Designing a minibinder against a polyketide cyclase

The surface this binder covers is made mostly of loops and a helical stretch, where prolines, methionines and aromatic rings lie among charged side chains. It belongs to a polyketide cyclase from Alphaproteobacteria, and the sequence shown may be one domain of that protein. Every structure and binding effect described here is computed, and none has been measured.

Target sequence: MSKDTDLTLERTLNAPRDLVWRAWTTPEHLRKWWAPKPYETTEVEMDLRPGGKFRARMIGPDDFDTGDKGEGCFLEIVEGEKIVWTTALAGGWRPNAPDGEECGGLIFTAVLTFSDAGDGRTHYRVLAMHTTPEGAKAHADMGFHEGWGTCADQLGEVAATLKG

The starting binder has 80 residues and meets the target mainly through two helices and the loop leading into the second. Each trial changes the baseline, meaning the best design so far, which at first is this one.

Starting binder sequence: SELEEEIKERLTSVAEYFKRIYESDLVEVEAEVEEEDGIFIVDVRVRLNLDGKDYEREKRVRSNLAILFKKIMRVIKEAR

Predicted starting complex, target first:
Amino acid sequence: MSKDTDLTLERTLNAPRDLVWRAWTTPEHLRKWWAPKPYETTEVEMDLRPGGKFRARMIGPDDFDTGDKGEGCFLEIVEGEKIVWTTALAGGWRPNAPDGEECGGLIFTAVLTFSDAGDGRTHYRVLAMHTTPEGAKAHADMGFHEGWGTCADQLGEVAATLKG
Amino acid sequence: SELEEEIKERLTSVAEYFKRIYESDLVEVEAEVEEEDGIFIVDVRVRLNLDGKDYEREKRVRSNLAILFKKIMRVIKEAR
Repeated sequence: MSKDTDLTLERTLNAPRDLVWRAWTTPEHLRKWWAPKPYETTEVEMDLRPGGKFRARMIGPDDFDTGDKGEGCFLEIVEGEKIVWTTALAGGWRPNAPDGEECGGLIFTAVLTFSDAGDGRTHYRVLAMHTTPEGAKAHADMGFHEGWGTCADQLGEVAATLKG
Repeated sequence: SELEEEIKERLTSVAEYFKRIYESDLVEVEAEVEEEDGIFIVDVRVRLNLDGKDYEREKRVRSNLAILFKKIMRVIKEAR
């Protein structure tokens, strides 16, 4: 990690890049992997363009339900290569309240990159950039690597089920 | 175990961070952690001061590690 405000996750996924991309960018597929089991993603709002809304409702055991909260905003889309989104903004570039309903109330920007790893596989990289080192540490302590890692493994599994 | 102690320390650290950042009524979060075969059982005790009065709430959470913190953060938020 080049900065103490940043967290990273990397995976080599056993699916071609175009299928991994499709599993990420198609709401019906994203619902299958976005939440670590046994949690489920029940609603996905994805306007995949700079300034577009990104929201995923998650439910789970013991009446866990994120409800209609947790709206973020896409910042950059490079077809098949890169997705950037942030919890700091809602759709239409509107600032979110700092009271922190998403990801335990953390403000971060995620940079996701997709590249070919050979043999029909994909390098999947996540960079989560935070406002302070303390925020990044809190995110790590809350299970960034465990949560994003499990979901990335699930992404690879879903992508492998898709047909070209 | 080392993993149980690690999780307890991480929970304490997260609670102190949010207390400082959001100037909340949250006084203290304590946790007792047990783990077996990837399943964590955590007894969370949250202490609050609301309008000058002390309150305490306890909740038992059972979860794998991937979602444990989401569940516990919800307990902390709902204690208010």

1. Arg74→Phe replaces a residue in the binder's second helix that hydrogen-bonds to the backbone of target Asp63 and rests against target Phe64. Might this variant be expected to bind more poorly? Yes, far poorer binding is expected. No reliable pose emerges, but phenylalanine cannot donate the side-chain hydrogen bond, which may explain the loss.

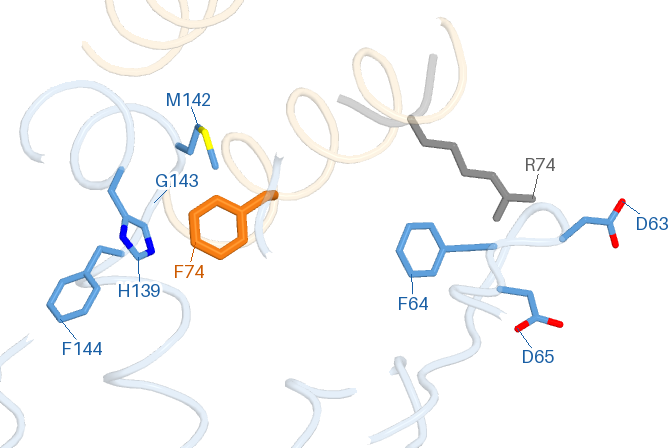
Arg74→Phe, laid onto the baseline's pose near target Asp63, Phe64 and Asp65, with the old side chain gray, the new one orange and target residues blue. Each close-up shows one of several predicted models, with close polar atoms joined by dashes; the discussion ignores those that don't recur across predictions.

2. Ile67→Asp alters the binder's loop where it touches target Pro36 and Tyr39. If we swap it in, does the binder hold on any differently? Yes, it is predicted to lose much of its hold. Its placement is uncertain, but pressing a charge against these rings is probably costly.

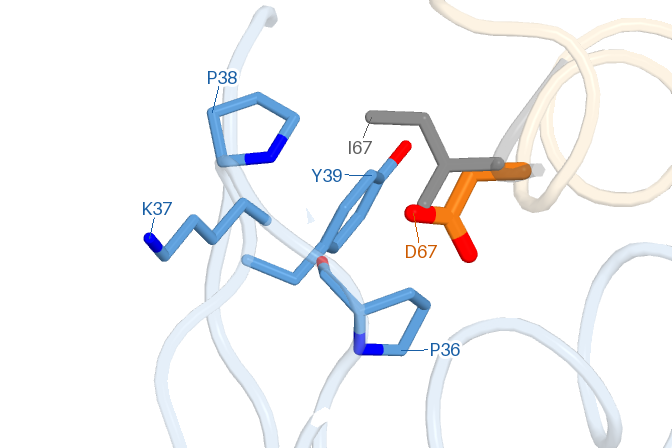
Ile67→Asp beside target Pro36, Lys37, Pro38 and Tyr39.

3. Tyr17→Glu and Lys71→Arg come together. Tyr17, in the binder's first helix, lies against target Glu134, Gly135 and Ala138; Lys71, in the second, touches target Tyr39 and forms a salt bridge with target Asp62. Assuming this variant were built, would it beat the baseline at binding? Probably not; it is predicted to fall short. No dependable pose results. Glutamate removes a ring and may repel target Glu134, while arginine keeps the positive charge, but their effects cannot be separated.

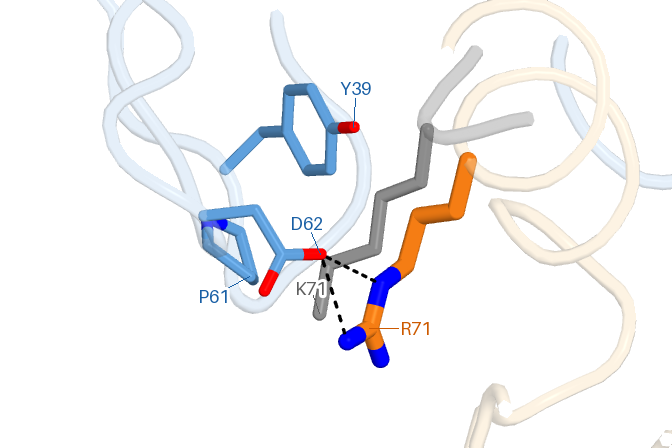
Lys71→Arg beside target Tyr39, Pro61 and Asp62.

4. Arg10→Tyr replaces a first-helix residue that leans on target Asp141, hydrogen-bonds to its backbone and forms a salt bridge with target Glu146. Should we expect poorer binding? Yes, much poorer binding is expected. The contacts cannot be read with confidence, but a neutral ring likely suits this acidic patch less well than arginine.

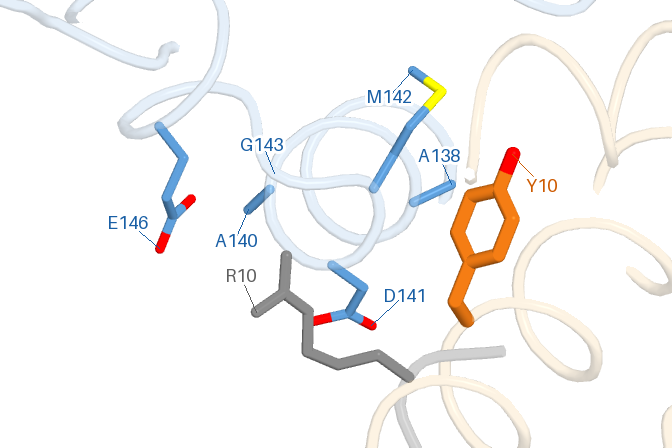
Arg10→Tyr beside target Asp141, Met142 and Glu146.

5. Tyr22→Val replaces a first-helix residue that hydrogen-bonds to the backbones of target Pro98 and Gly105 and touches target Asp99. Does the swap change the binder's hold? Not really; the prediction is about the same, and the baseline stays. Valine makes no lasting contact, suggesting that the tyrosine's bonds add little.

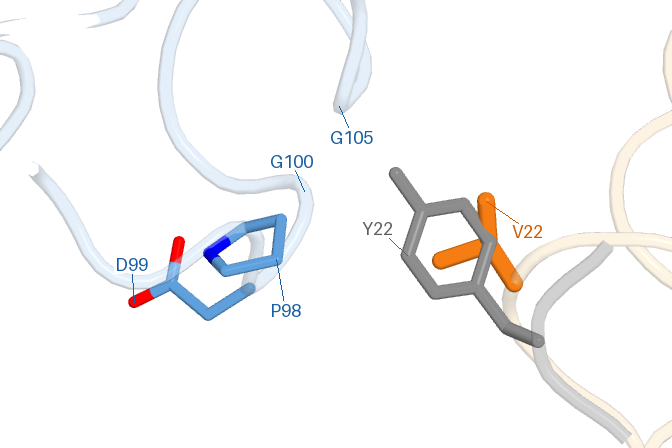
Tyr22→Val beside target Pro98, Asp99 and Gly105.

6. Arg10→Glu and Phe69→Leu change the binder's partner for target Asp141 and Glu146, along with a second-helix ring lying on target Asp141 and Met142. Would this variant, if built, outdo the baseline? Probably not; it is predicted to fall far short. The pose is unresolved. Glutamate would plausibly repel the acidic patch and leucine offers less surface, but neither is tested alone.

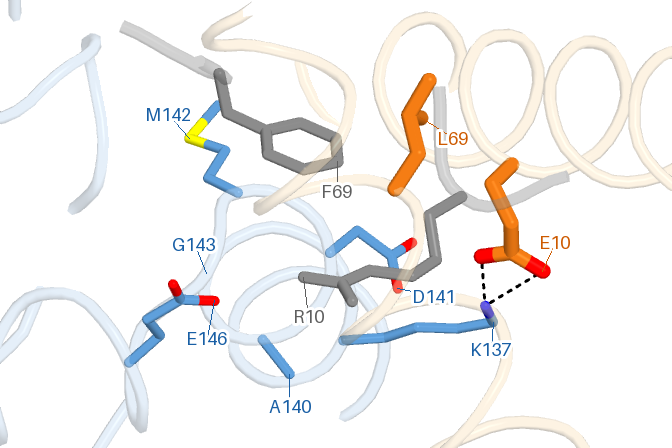
Arg10→Glu and Phe69→Leu near target Asp141, Met142 and Glu146.

7. Ile67→Phe and Lys77→Arg replace the loop residue on target Pro36 and Tyr39 and a second-helix lysine that only grazes the target around Glu101. Might binding be expected to suffer? No; it should be similar, so neither is kept. Phe67 additionally reaches target Met58 and Phe64, and Arg77 settles against target Glu101. Other contacts slip, including that of binder Lys70 with target Met58, so gains and losses may cancel.

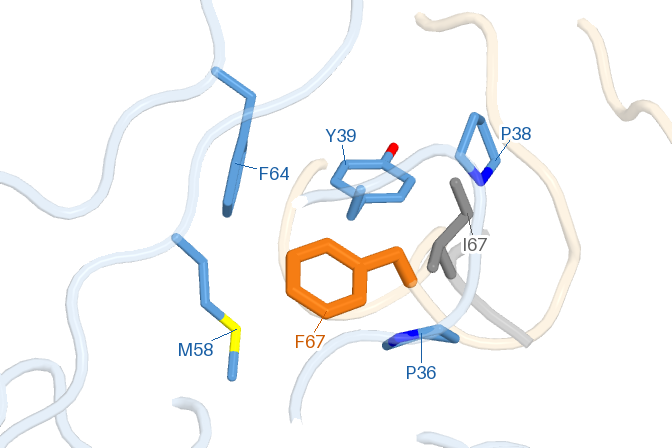
Ile67→Phe among target Pro36, Tyr39, Met58 and Phe64.

8. Arg10→Ile puts a branched hydrocarbon where the binder bonds to target Asp141 and Glu146. With this swap, does it hold on differently? Yes, it is predicted to lose hold. No trustworthy pose is found, but isoleucine can supply neither the hydrogen bond nor the salt bridge, a likely cause.

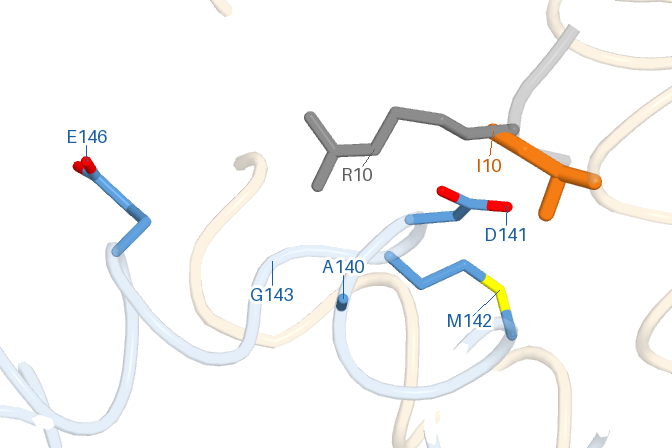
Arg10→Ile beside target Ala140, Asp141 and Glu146.

9. Ile67→Arg brings a long, positive side chain to the binder's contact with target Pro36 and Tyr39. Assuming it were built, would it bind better than the baseline? Probably not; it is expected to fall short. The pose is again unclear. With both aspartate and arginine faring poorly, this patch seems to disfavor charge of either sign.

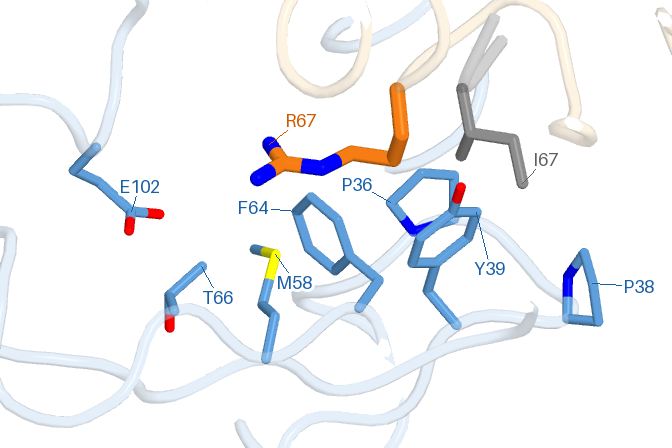
Ile67→Arg near target Pro36, Tyr39, Met58 and Phe64.

10. Lys71→Asn shortens the binder residue that touches target Tyr39 and pairs with target Asp62. Might poorer binding be expected? No; it should be similar, and lysine stays. Asn71 hydrogen-bonds to target Tyr39, and both it and binder Ile67 now touch target Phe64. These contacts may make up for the lost salt bridge.

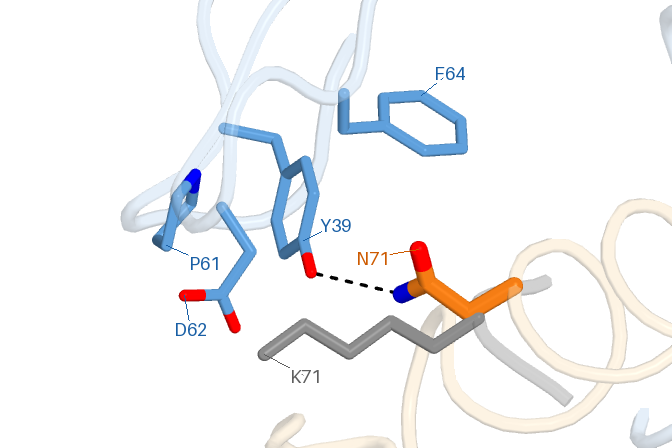
Lys71→Asn beside target Tyr39, Asp62 and Phe64.

11. Ile67→Met and Lys70→Phe change the loop residue on target Pro36 and Tyr39 and a second-helix residue on target Met58 and Phe64. If we swap both in, does the hold change? Yes, the binder is predicted to hold on far better, and this becomes the baseline. Met67 spans all four of those target residues, while Phe70 lies against target Phe64 and Thr66. Binder Tyr17 and Met73 gain contact with target Met142, though binder Phe18 and Tyr22 lose some contacts. Fuller nonpolar packing probably helps, but neither replacement can take the credit alone.

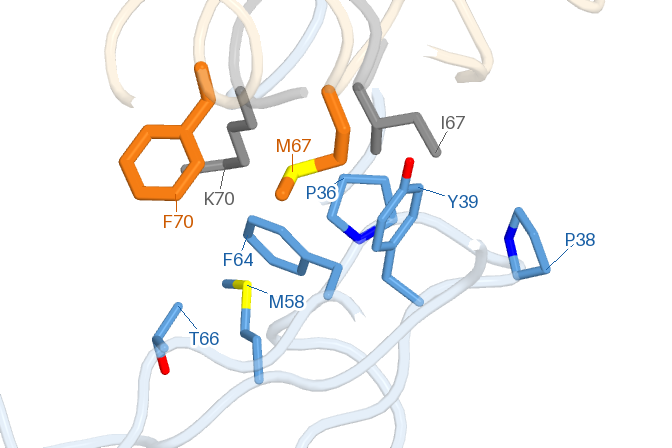
Ile67→Met and Lys70→Phe among target Pro36, Tyr39, Met58, Phe64 and Thr66.

12. Met67→Ser shrinks the binder side chain spanning target Pro36, Tyr39, Met58 and Phe64. Would this variant beat the new baseline at binding? Probably not; it is predicted to fall far behind. Serine still touches target Tyr39 and hydrogen-bonds to the backbone of target Lys37, but loses the other three partners. One added bond apparently cannot replace that much nonpolar contact.

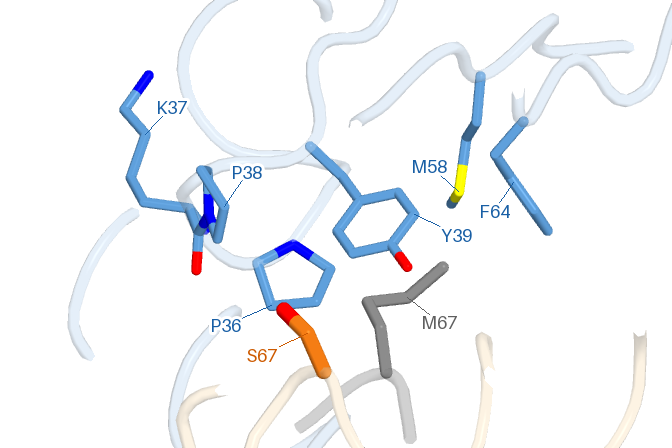
Met67→Ser near target Pro36, Lys37, Tyr39, Met58 and Phe64.

13. Arg10→Met and Met73→Phe are made together. In this baseline, Arg10 bonds to the backbones of target Ala140 and Asp141 and pairs with target Glu146, while second-helix Met73 touches target Gly104 and Met142. Might the variant be expected to bind more poorly? Yes, far poorer binding is expected. Met10 rests on target Asp141 and Met142 without those polar bonds, and Phe73 shifts to target Gly105 and Leu106. Losing arginine fits the earlier pattern, though Phe73 may contribute.

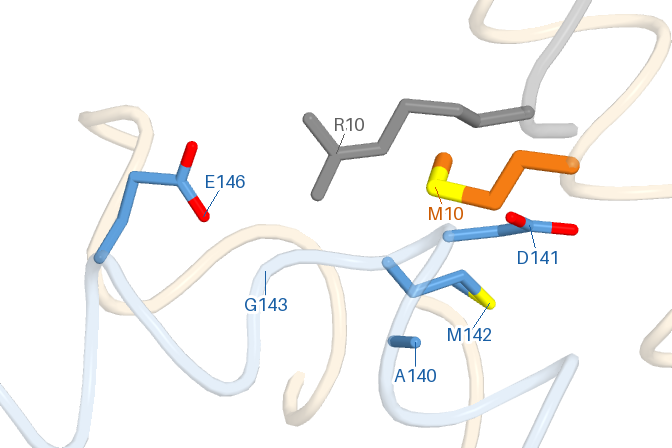
Arg10→Met beside target Ala140, Asp141, Met142 and Glu146.

14. Arg10→His offers a shorter polar side chain to the arginine's target partners, Ala140, Asp141 and Glu146. Does the binder then hold on differently? Yes, it is predicted to lose much of its hold. Histidine keeps the contact and backbone bond with target Asp141 but loses the other two partners. Being mostly uncharged, it probably lacks both the charge and the reach this site favors.

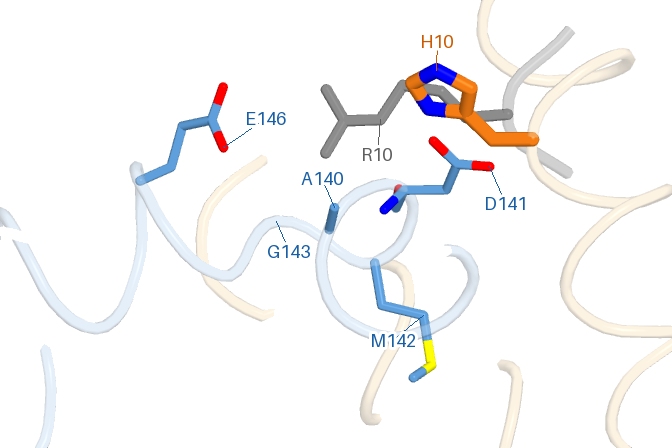
Arg10→His beside target Ala140, Asp141 and Glu146.

15. Val14→Ile adds one carbon to a first-helix residue touching target Asp141 and Met142. Assuming it were built, would it beat the baseline at binding? Most likely, yes; it is predicted to bind better and becomes the baseline. Its partners are unchanged, so the contacts alone do not explain the gain, though isoleucine may fill the space more snugly.

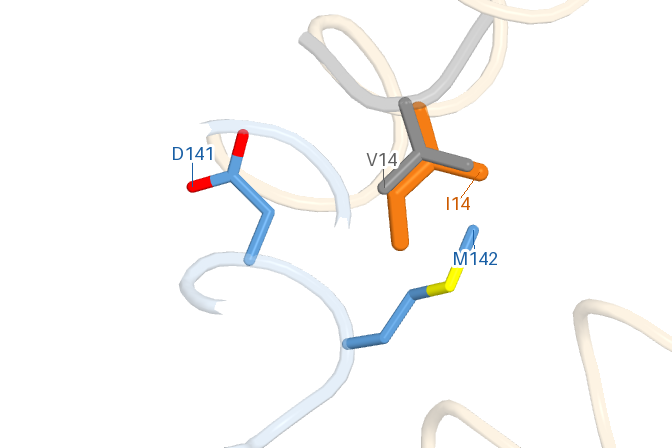
Val14→Ile beside target Asp141 and Met142.

16. Phe18→Tyr adds a hydroxyl to a first-helix ring that now only brushes target Gly104 and Met142. Should poorer binding be expected? No; it should be similar, and phenylalanine stays. Tyrosine sits against target Met142 but gains no hydrogen bond to the target, perhaps explaining why little changes.

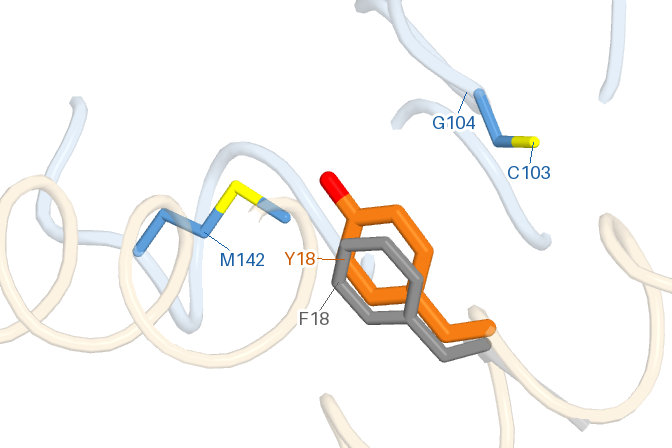
Phe18→Tyr beside target Cys103, Gly104 and Met142.

17. Arg62→Tyr and Lys71→Leu replace two binder residues that form salt bridges with target Asp62. Arg62 sits in the third strand; Lys71 also hydrogen-bonds to target Tyr39 and the backbone of target Pro61, and touches target Phe64. With both swapped, does the hold change? Yes, it is predicted to weaken greatly. Neither new residue keeps a stable contact with the target. Asn71 was tolerated earlier, so the cost may come from losing Arg62, polar bonding at position 71, or both.

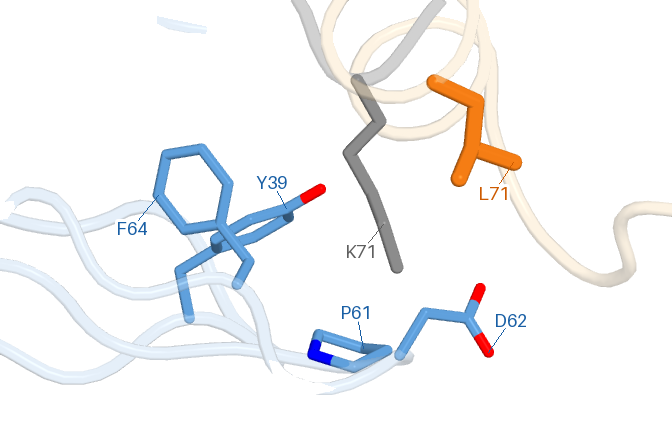
Lys71→Leu near target Tyr39, Pro61, Asp62 and Phe64.

The best design carries Ile67→Met, Lys70→Phe and Val14→Ile. It is predicted to bind far better than the start, and its interface is modelled with confidence.

Final binder sequence: SELEEEIKERLTSIAEYFKRIYESDLVEVEAEVEEEDGIFIVDVRVRLNLDGKDYEREKRVRSNLAMLFFKIMRVIKEAR

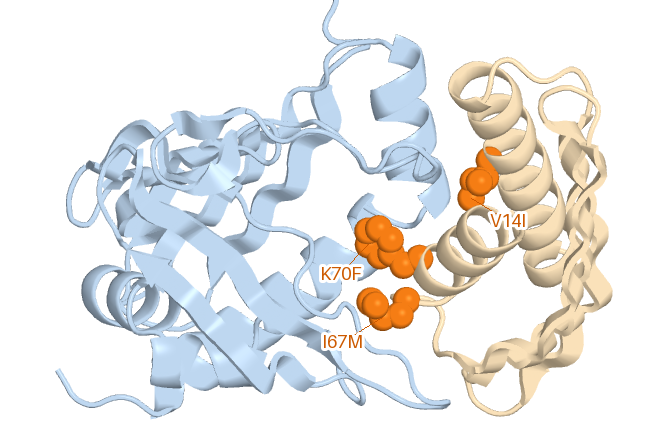
The whole final complex, with the target pale blue, the binder pale orange and the side chains that differ from the start as orange spheres.

The predictions favor a binder that combines nonpolar packing with well-placed polar bonds. At binder position 67 they favor a sizeable nonpolar side chain covering target Pro36, Tyr39, Met58 and Phe64. Methionine does best, in company with Phe70, although that ring shows no firm contact of its own in the final model. Around target Met142, they favor isoleucine over valine at binder position 14, with binder Tyr17, Phe69 and Met73 completing the packing.

They also favor arginine at binder position 10, facing target Asp141 and Glu146, and at position 74, beside target Phe64 and the neighboring backbone. Near target Asp62 and Tyr39, they favor keeping binder Arg62 together with lysine or asparagine at position 71. Binder positions 18 and 22 tolerate the replacements tried. The changes they disfavor are a charged or small polar residue at position 67, any tested substitute for Arg10, phenylalanine at position 74, and removal of both salt bridges to target Asp62.